Side-chain swaps in a minibinder against Enterococcus hirae MerR

The target is the regulatory protein MerR from Enterococcus hirae.

Target sequence: MTHKKKIELLIERVQLIEEAESIDYQEVLLVQQPKRLILKASTVATDEQIDFSLKELHKKYEPLLSTNNQNLFGSIIHLEEDPFTYQVFYFCPDLTIKNEDAEILPAGNYLSYSFKGDYEQRKKGIATIMNYLTTHSLHRASPFYESYLIDFHETNKPEEYVTRLEILVES

Starting binder sequence: SEEEQAMLRLYARLMIQIIDETRRDFGDAPGYDAPRLASIKRGATAVLQGGTRAVVRELLRRLREALERLAAH

Here is the predicted structure of the unmutated complex.
């Protein structure tokens, strides 16, 4: 990894902190997103396995991480499972990547809800978004995605985590 | 509030970690601005004893700019 690339990764860490500082926590926002490429894990994780699965994903995509200037990870939440299962992924900035685990998150309008604390707090966020859909007569068009703005990479205290939930809504 | 101060202290700690990592890895590199990064670190350290969102936001902005200048070299 070049000196310039290492510095660009530090800049991205600062930008993620800037983003976390600017969030209106526990408020549902309607946000327009561009097309985004994710590179998914091959397997699913339980809630307690998310951090381990993220570490394994880092190893899997290390060459891309060292050449890209983005370091944002997330998961697809499989709400149909009990308990929920999670497929972790890497937001890859290079839209040209061809990979069997690649998926395009469509451009469009997303509901966004951000929360502080451990991952148990996500259930409140999911319920809040679902209530918002009902009260505003909106229909979801994707699974729930979560993005890890501050996680085990930055802190060893789960109560300090910052996580964003998103879903695509039908236009 | 106590929750707001806890989050501001977290952001300050993260800035300090980034500054220390930058010095370790790039302290001898062209474009490394030792006085500016030391000043930002002093500001972040002060936030650990109490700060505001405005102060933290400004420190983050200054840190990003210092790193952008380093990257441009």
């Amino acid at each position: 990894m070049t000196h310039k690339k290492k510095i660009e990764l530090l800049i991205e860490r600062v930008q993620l902190i800037e983003e976390a500082e600017s969030i209106d926590y526990q408020e549902v926002l309607l946000v327009q997103q561009p097309k985004r490429l994710i590179l998914k894990a091959s397997t699913v994780a339980t809630d307690e396995q998310i951090d381990f699965s993220l570490k394994e994903l880092h190893k899997k995509y290390e060459p891309l991480l060292s050449t890209n200037n983005q370091n944002l990870f997330g998961s697809i939440i499989h709400l149909e499972e009990d308990p929920f299962t999670y497929q972790v992924f890497y937001f890859c900035p290079d839209l040209t990547i061809k990979n069997e685990d690649a998926e395009i998150l469509p451009a469009g309008n997303y509901l966004s809800y951000s929360f502080k604390g451990d991952y148990e707090q996500r259930k409140k966020g999911i319920a809040t978004i679902m209530n918002y859909l009902t009260t505003h007569s909106l229909h979801r068009a994707s699974p729930f995605y979560e993005s890890y703005l501050i996680d085990f990479h930055e802190t060893n205290k789960p109560e300090e985590y910052v996580t964003r939930l998103e879903i695509l809504v039908e236009s | 509030s106590e929750e707001e101060q806890a989050m501001l202290r977290l952001y300050a700690r993260l800035m300090i970690q980034i500054i220390d990592e930058t010095r370790r890895d790039f302290g001898d590199a062209p474009g490394y601005d030792a006085p500016r990064l030391a000043s930002i670190k002093r500001g972040a350290t002060a936030v650990l004893q109490g700060g505001t969102r405005a102060v933290v936001r400004e420190l983050l902005r200054r840190l990003r700019e210092a790193l952008e200048r380093l990257a441009a070299h």

Every structure and binding outcome described here was predicted by computation, and none was measured.

Design 1. The first swap was L10Y, in helix 1 of the binder, where the leucine rested against the target's I150 and E160. The L10Y variant was predicted to bind worse than the starting design, which remained the baseline. The tyrosine kept those neighbours and also reached the target's T155, so lost contacts did not explain the drop. A rigid aromatic ring may simply have fitted this spot less comfortably than leucine.

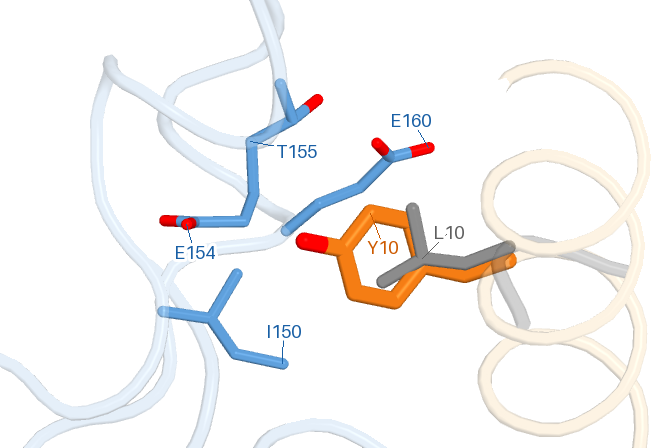
L10Y, with the old side chain in gray, the new one in orange and target residues I150, E154, T155 and E160 in blue. The close-ups each come from a single predicted structure, whose polar contacts are dashed; the text goes by what most predictions agree on, which may be fewer bonds.

Design 2. Q17R changed a helix 1 glutamine that only grazed the target's R13 and E154. Modeling suggested that the binder gained affinity, and this design became the baseline. The arginine formed a salt bridge with E154 and a hydrogen bond to its backbone. It also brought positive charge close to the target's R13, but gripping the acidic loop residue apparently outweighed that repulsion.

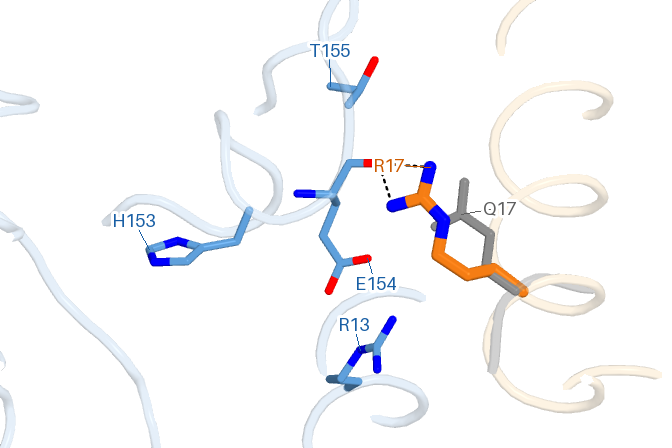
Q17R shown with the target's R13, H153, E154 and T155.

Design 3. E21S shortened a helix 1 glutamate that made a salt bridge with the target's R13. Per the model, the swap probably left affinity about where it was, and it was not kept. The serine had only faint contact with the target's L10 and R13. The lost bridge seemed to be worth little, perhaps because water competes well for such charges.

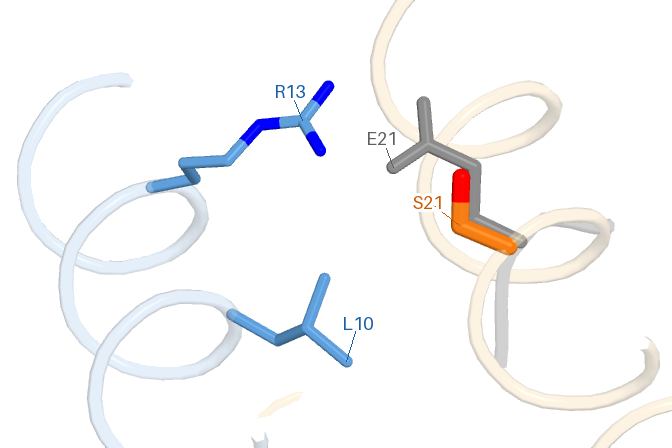
E21S beside target residues L10 and R13.

Design 4. L67E put an acid in helix 3 of the binder, where the leucine lay against the target's L10 and I11. Predicted binding dropped, so the baseline stood. The glutamate still met I11 but no longer reached L10. Elsewhere, the binder's Y11 lost the target's I150, while the binder's M7 picked up the target's Y25. The likely problem was placing a carboxylate, which is costly to strip of water, against a hydrophobic stretch of target helix.

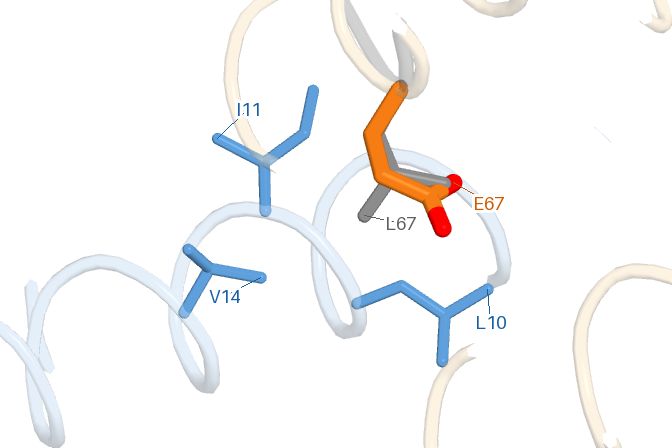
L67E with the target's L10, I11 and V14.

Design 5. V56R replaced a helix 3 valine that just brushed the target's E21. Engineered into the baseline, it loosened the modeled binding and was discarded. The arginine did lie along that glutamate and form a salt bridge with it. However, the binder's R17 lost its bridge to the target's E154, and the binder's Y11 lost contact with I150. Since the binder's R53 and R57 already paired with the target's E21, another arginine probably added too little to pay for those losses.

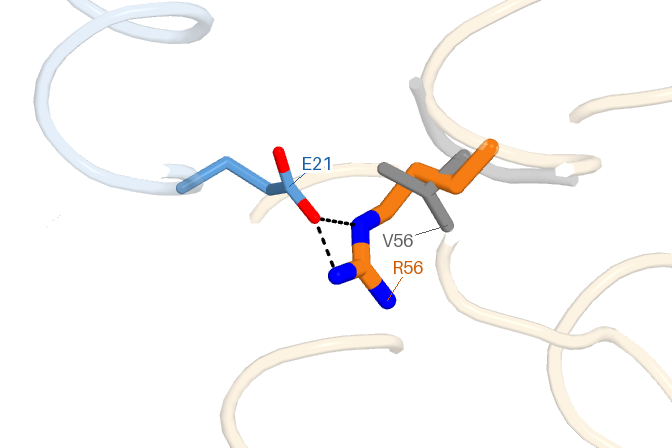
V56R next to the target's E21.

Design 6. Y11N swapped out a helix 1 tyrosine that nestled among the target's I17, A20, E21 and I150 and hydrogen-bonded to the backbone of A20. The Y11N variant was predicted to bind far worse, and the tyrosine stayed. Asparagine touched only I17. It was presumably too short to span the site between the target's helix and the strand carrying I150, or to supply the backbone hydrogen bond.

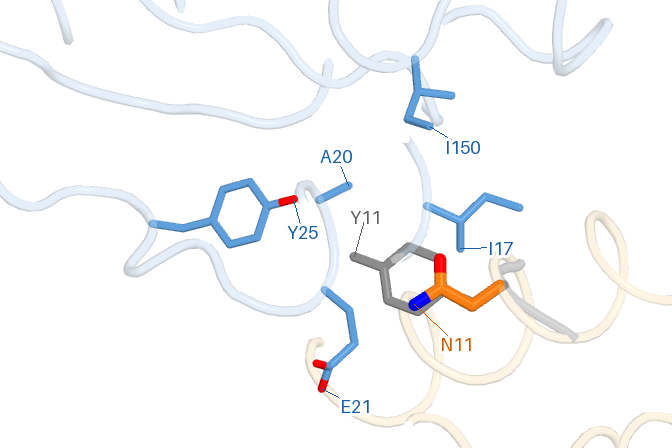
Y11N among target residues I17, A20, E21, Y25 and I150.

Design 7. M7E changed a methionine early in helix 1 that leaned on the target's strand residue K116. Modeling suggested a gain in affinity, so M7E joined Q17R in the baseline. The glutamate made a salt bridge with K116, and the binder's R53 also settled against the target's E21. The improvement probably came from giving the lysine's amino group a polar partner, which methionine could not offer.

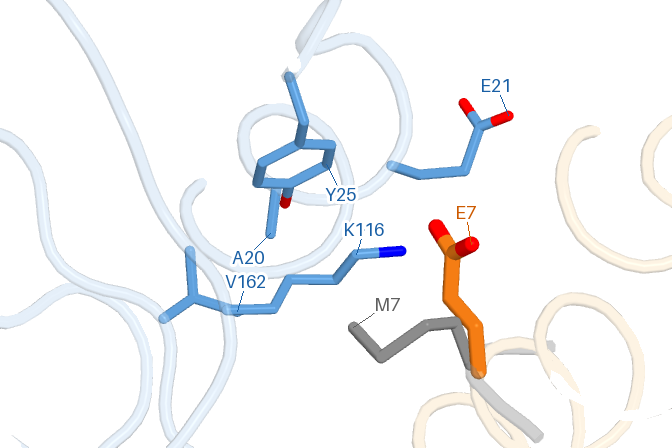
M7E with the target's K116 and nearby A20, E21, Y25 and V162.

Design 8. L63E introduced an acid in helix 3, at a leucine that contacted the target's V14. Per the model, affinity was probably unaltered, and the baseline kept its leucine. The glutamate still touched V14, possibly through its methylene groups while the charged end stayed in water. The same substitution had hurt at binder position 67, so leucines a turn apart on one helix could differ in what they tolerated.

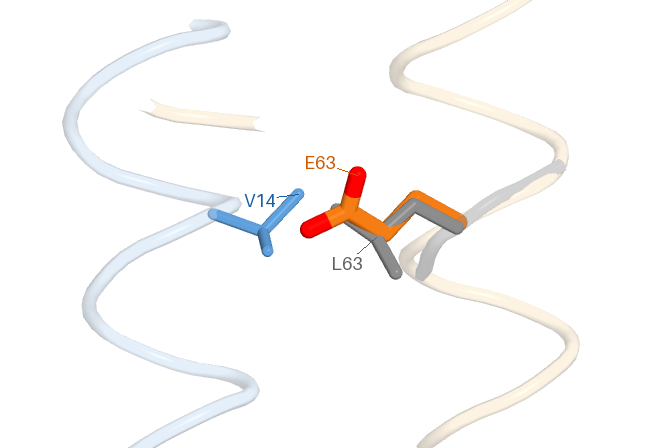
L63E beside the target's V14.

Design 9. L60M exchanged a helix 3 leucine that sat against the target's I17 and E18. Computed binding stayed level, and the swap was not carried forward. Methionine preserved those contacts and extended to the target's E21, while the binder's R53 lost its hydrogen bond to that residue's backbone. The gain and loss may have cancelled, or either hydrophobic side chain may have covered the site well enough.

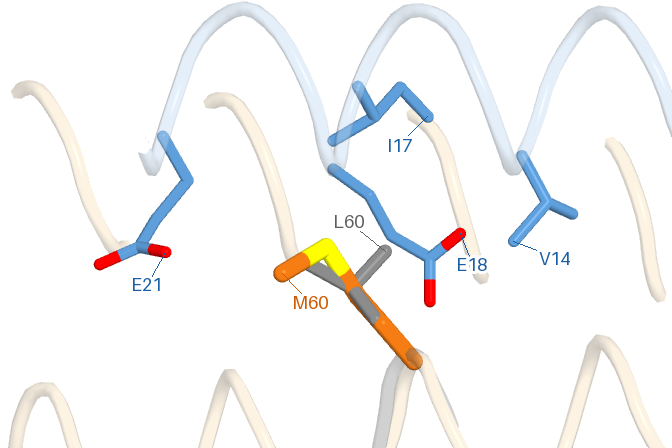
L60M with target residues V14, I17, E18 and E21.

Design 10. F26Y added a hydroxyl to a helix 1 phenylalanine that lay across the target's H3, K6, I7 and L10. In the baseline, this swap roughly preserved predicted binding, and it was not adopted. The tyrosine stayed on H3, I7 and L10, lost K6, and made no new hydrogen bond to the target. The ring common to both residues probably did the useful work.

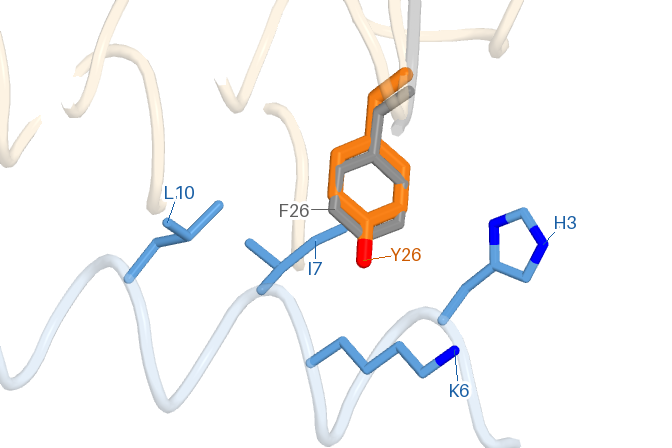
F26Y against the target's H3, K6, I7 and L10.

Design 11. E7Q removed the charge from the binder glutamate that formed a salt bridge with the target's K116. The E7Q variant was expected to bind about as well, and E7 remained in the baseline. Glutamine lay against K116 and hydrogen-bonded to it, although the binder's R53 eased away from the target's E21. Taken with M7E, this suggested that a hydrogen-bond acceptor for the lysine mattered more than a full negative charge.

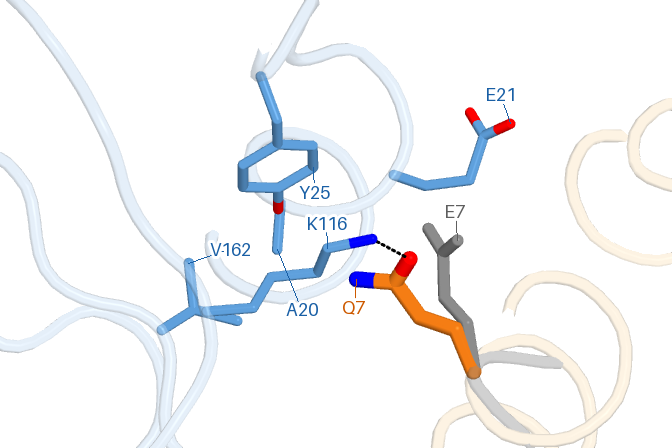
E7Q shown with K116, A20, E21, Y25 and V162 of the target.

Design 12. T22V replaced the hydroxyl of a helix 1 threonine with a methyl group, at a position that only skimmed the target's L10. Modeling suggested that the binder retained its affinity, and the baseline was unchanged. Valine's contact with L10 was just as marginal. With nearly the same shape and no further reach, it probably had little chance to benefit from being more hydrophobic.

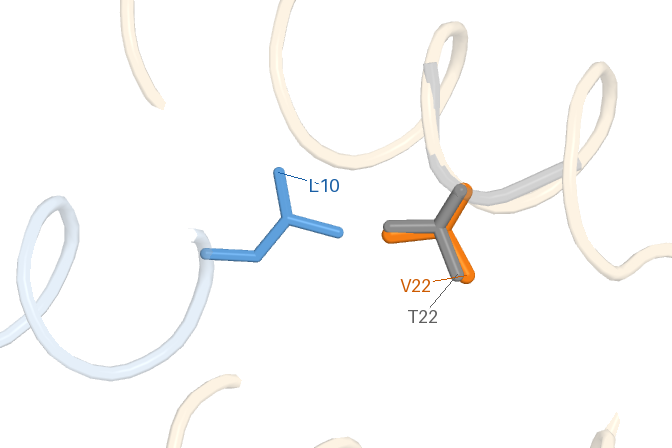
T22V near the target's L10.

Design 13. L14R put arginine in place of a helix 1 leucine that fitted against the target's I17, I150 and E154. Per the model, the swap probably lowered affinity sharply, and it was dropped. The arginine kept I17 and formed a salt bridge with E154 but lost I150. The binder's R17 also lost its hydrogen bond to the E154 backbone, and the binder's L10 came off the target's E160. Closer contact between the binder's E7 and K116, and a separation of the binder's R13 from the like-charged K157, did not rescue it. Most likely, an ion pair could not replace a hydrophobic side chain between the target's isoleucines.

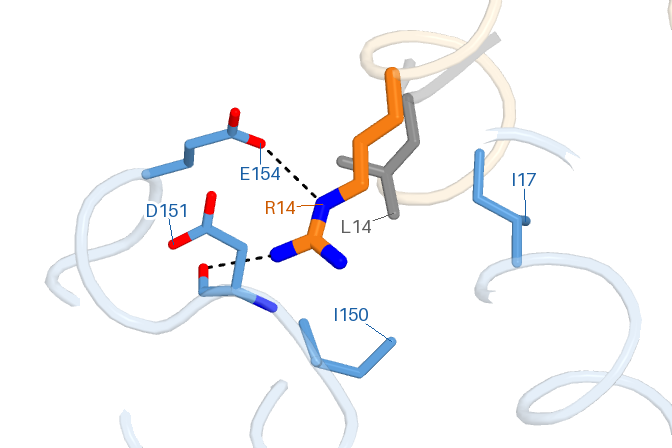
L14R with target residues I17, I150, D151 and E154.

Design 14. Y11I returned to the binder tyrosine that touched the target's I17, A20, E21 and I150 and hydrogen-bonded to the A20 backbone. Predicted binding fell steeply, so the baseline held. Isoleucine reached I17 and E21, but lost A20, I150 and the hydrogen bond. Hydrophobic character alone was apparently not enough here without the tyrosine's length, flat ring and hydroxyl.

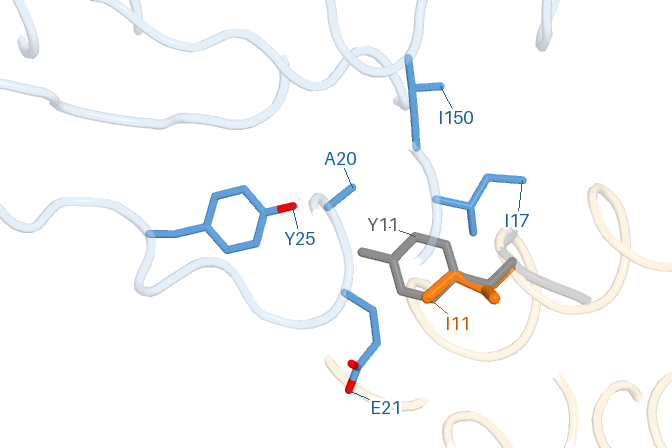
Y11I surrounded by the target's I17, A20, E21, Y25 and I150.

Design 15. Y11A cut the same tyrosine back to a methyl group. Built into the baseline, it loosened predicted binding and was not kept. Alanine scarcely reached the target's I17. Elsewhere, the binder's E7 drew closer to K116 and its R53 had less contact with the target's E21. An emptied site was the likely cause of the loss, yet the drop was smaller than with asparagine or isoleucine. The contacts did not explain that order, though alanine's strong preference for helices may have softened the cost.

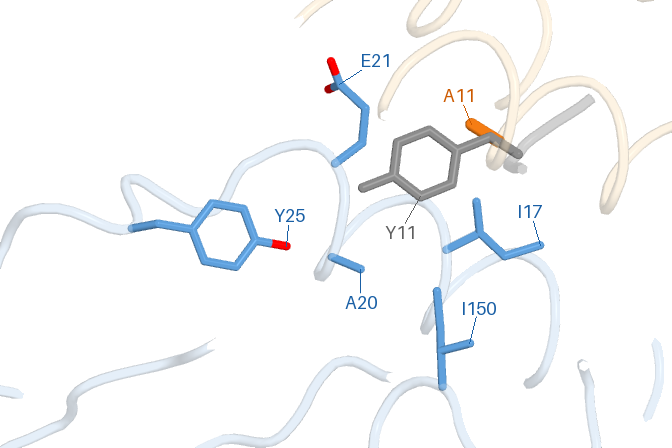
Y11A with I17, A20, E21, Y25 and I150 of the target.

Design 16. R64I replaced a helix 3 arginine that ran alongside the target's E18 and made a salt bridge with it. The R64I variant was predicted to bind about as well as the baseline, which kept the arginine. Isoleucine left E18 and rested on the target's V14 and Q15 instead. The new nonpolar contact may have made up for the bridge, or the bridge may have contributed little to begin with.

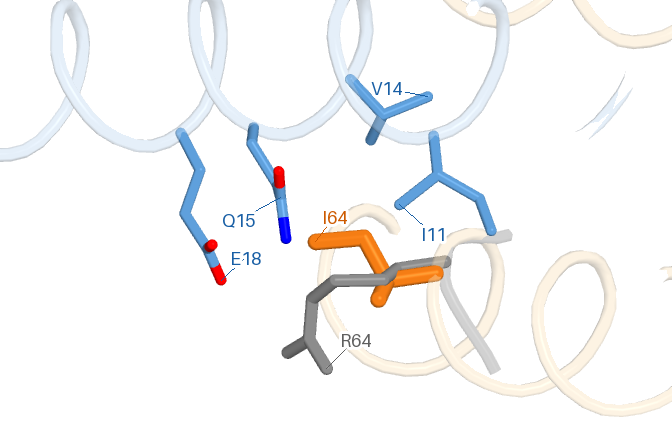
R64I beside the target's I11, V14, Q15 and E18.

Design 17. L14N placed a small amide at the binder leucine that contacted the target's I17, I150 and E154. Modeling suggested a large loss of affinity, and the leucine was retained. Asparagine held on to I17 alone. As with arginine, a polar residue here gave up I150, which supported the inference that this position needed hydrophobic bulk joining the target's helix to its strand.

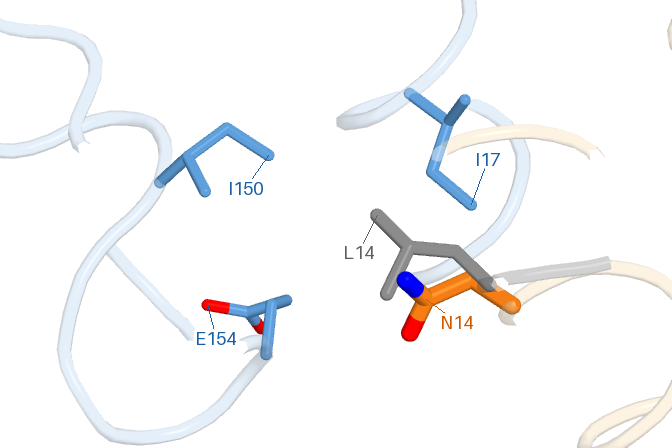
L14N with the target's I17, I150 and E154.

Design 18. A71Q lengthened an alanine near the end of helix 3 that touched the target's I7. Per the model, it probably made no real difference to affinity, and it was not taken up. Glutamine kept I7 and added the target's I11. This end of the helix seemed to have room for a longer side chain but little to gain from a polar one lying over isoleucines.

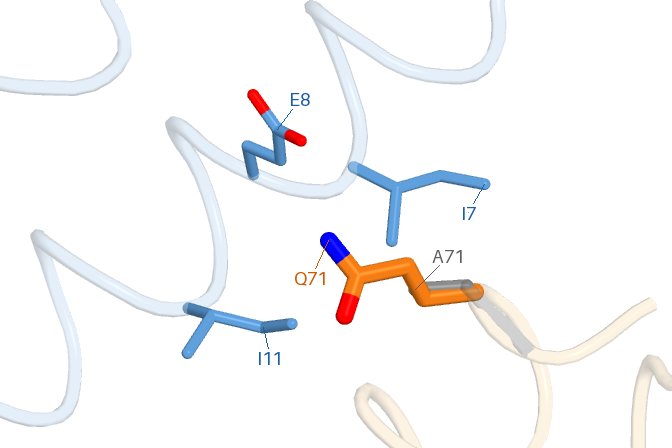
A71Q near target residues I7, E8 and I11.

The best design overall was the baseline reached in design 7, carrying M7E/Q17R. It was predicted to bind far better than the starting binder, and its interface was modeled with confidence.

Final binder sequence: SEEEQAELRLYARLMIRIIDETRRDFGDAPGYDAPRLASIKRGATAVLQGGTRAVVRELLRRLREALERLAAH

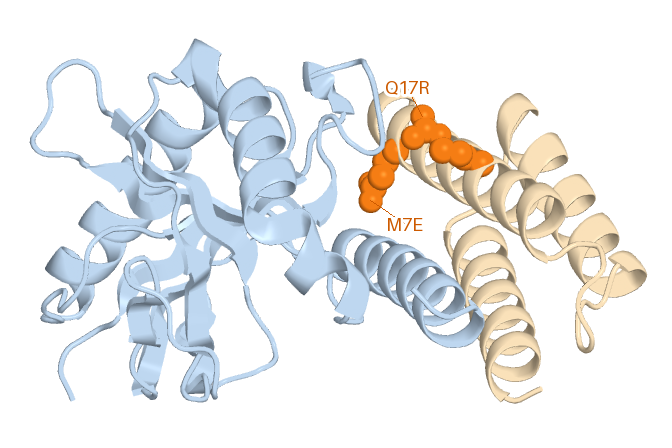
The whole final complex, with the target in pale blue, the binder in pale orange and the side chains changed from the start as orange spheres.

For this target, the predictions favored above all keeping binder Y11 and L14, which together covered the target's I17 and I150. Position 11 did best as tyrosine, with its ring across the site and a hydrogen bond to the A20 backbone, and position 14 as hydrophobic leucine. Leucine was also preferred over tyrosine at binder position 10, and over glutamate at position 67, which faced the target's L10 and I11.

Around that core, the predicted gains came from polar partners for the target's charged residues: arginine at binder position 17 for E154, and glutamate at position 7 for K116, with glutamine doing about as well there. Either aromatic residue tried suited binder position 26, and leucine or methionine suited position 60. Positions 21, 22, 63, 64 and 71 each tolerated the one swap tested.

The predictions argued against shrinking Y11, putting polar residues at position 14 or an acid at 67, and adding an arginine at 56 beside those already serving the target's E21. A new salt bridge was favored only where the neighbouring contacts survived it.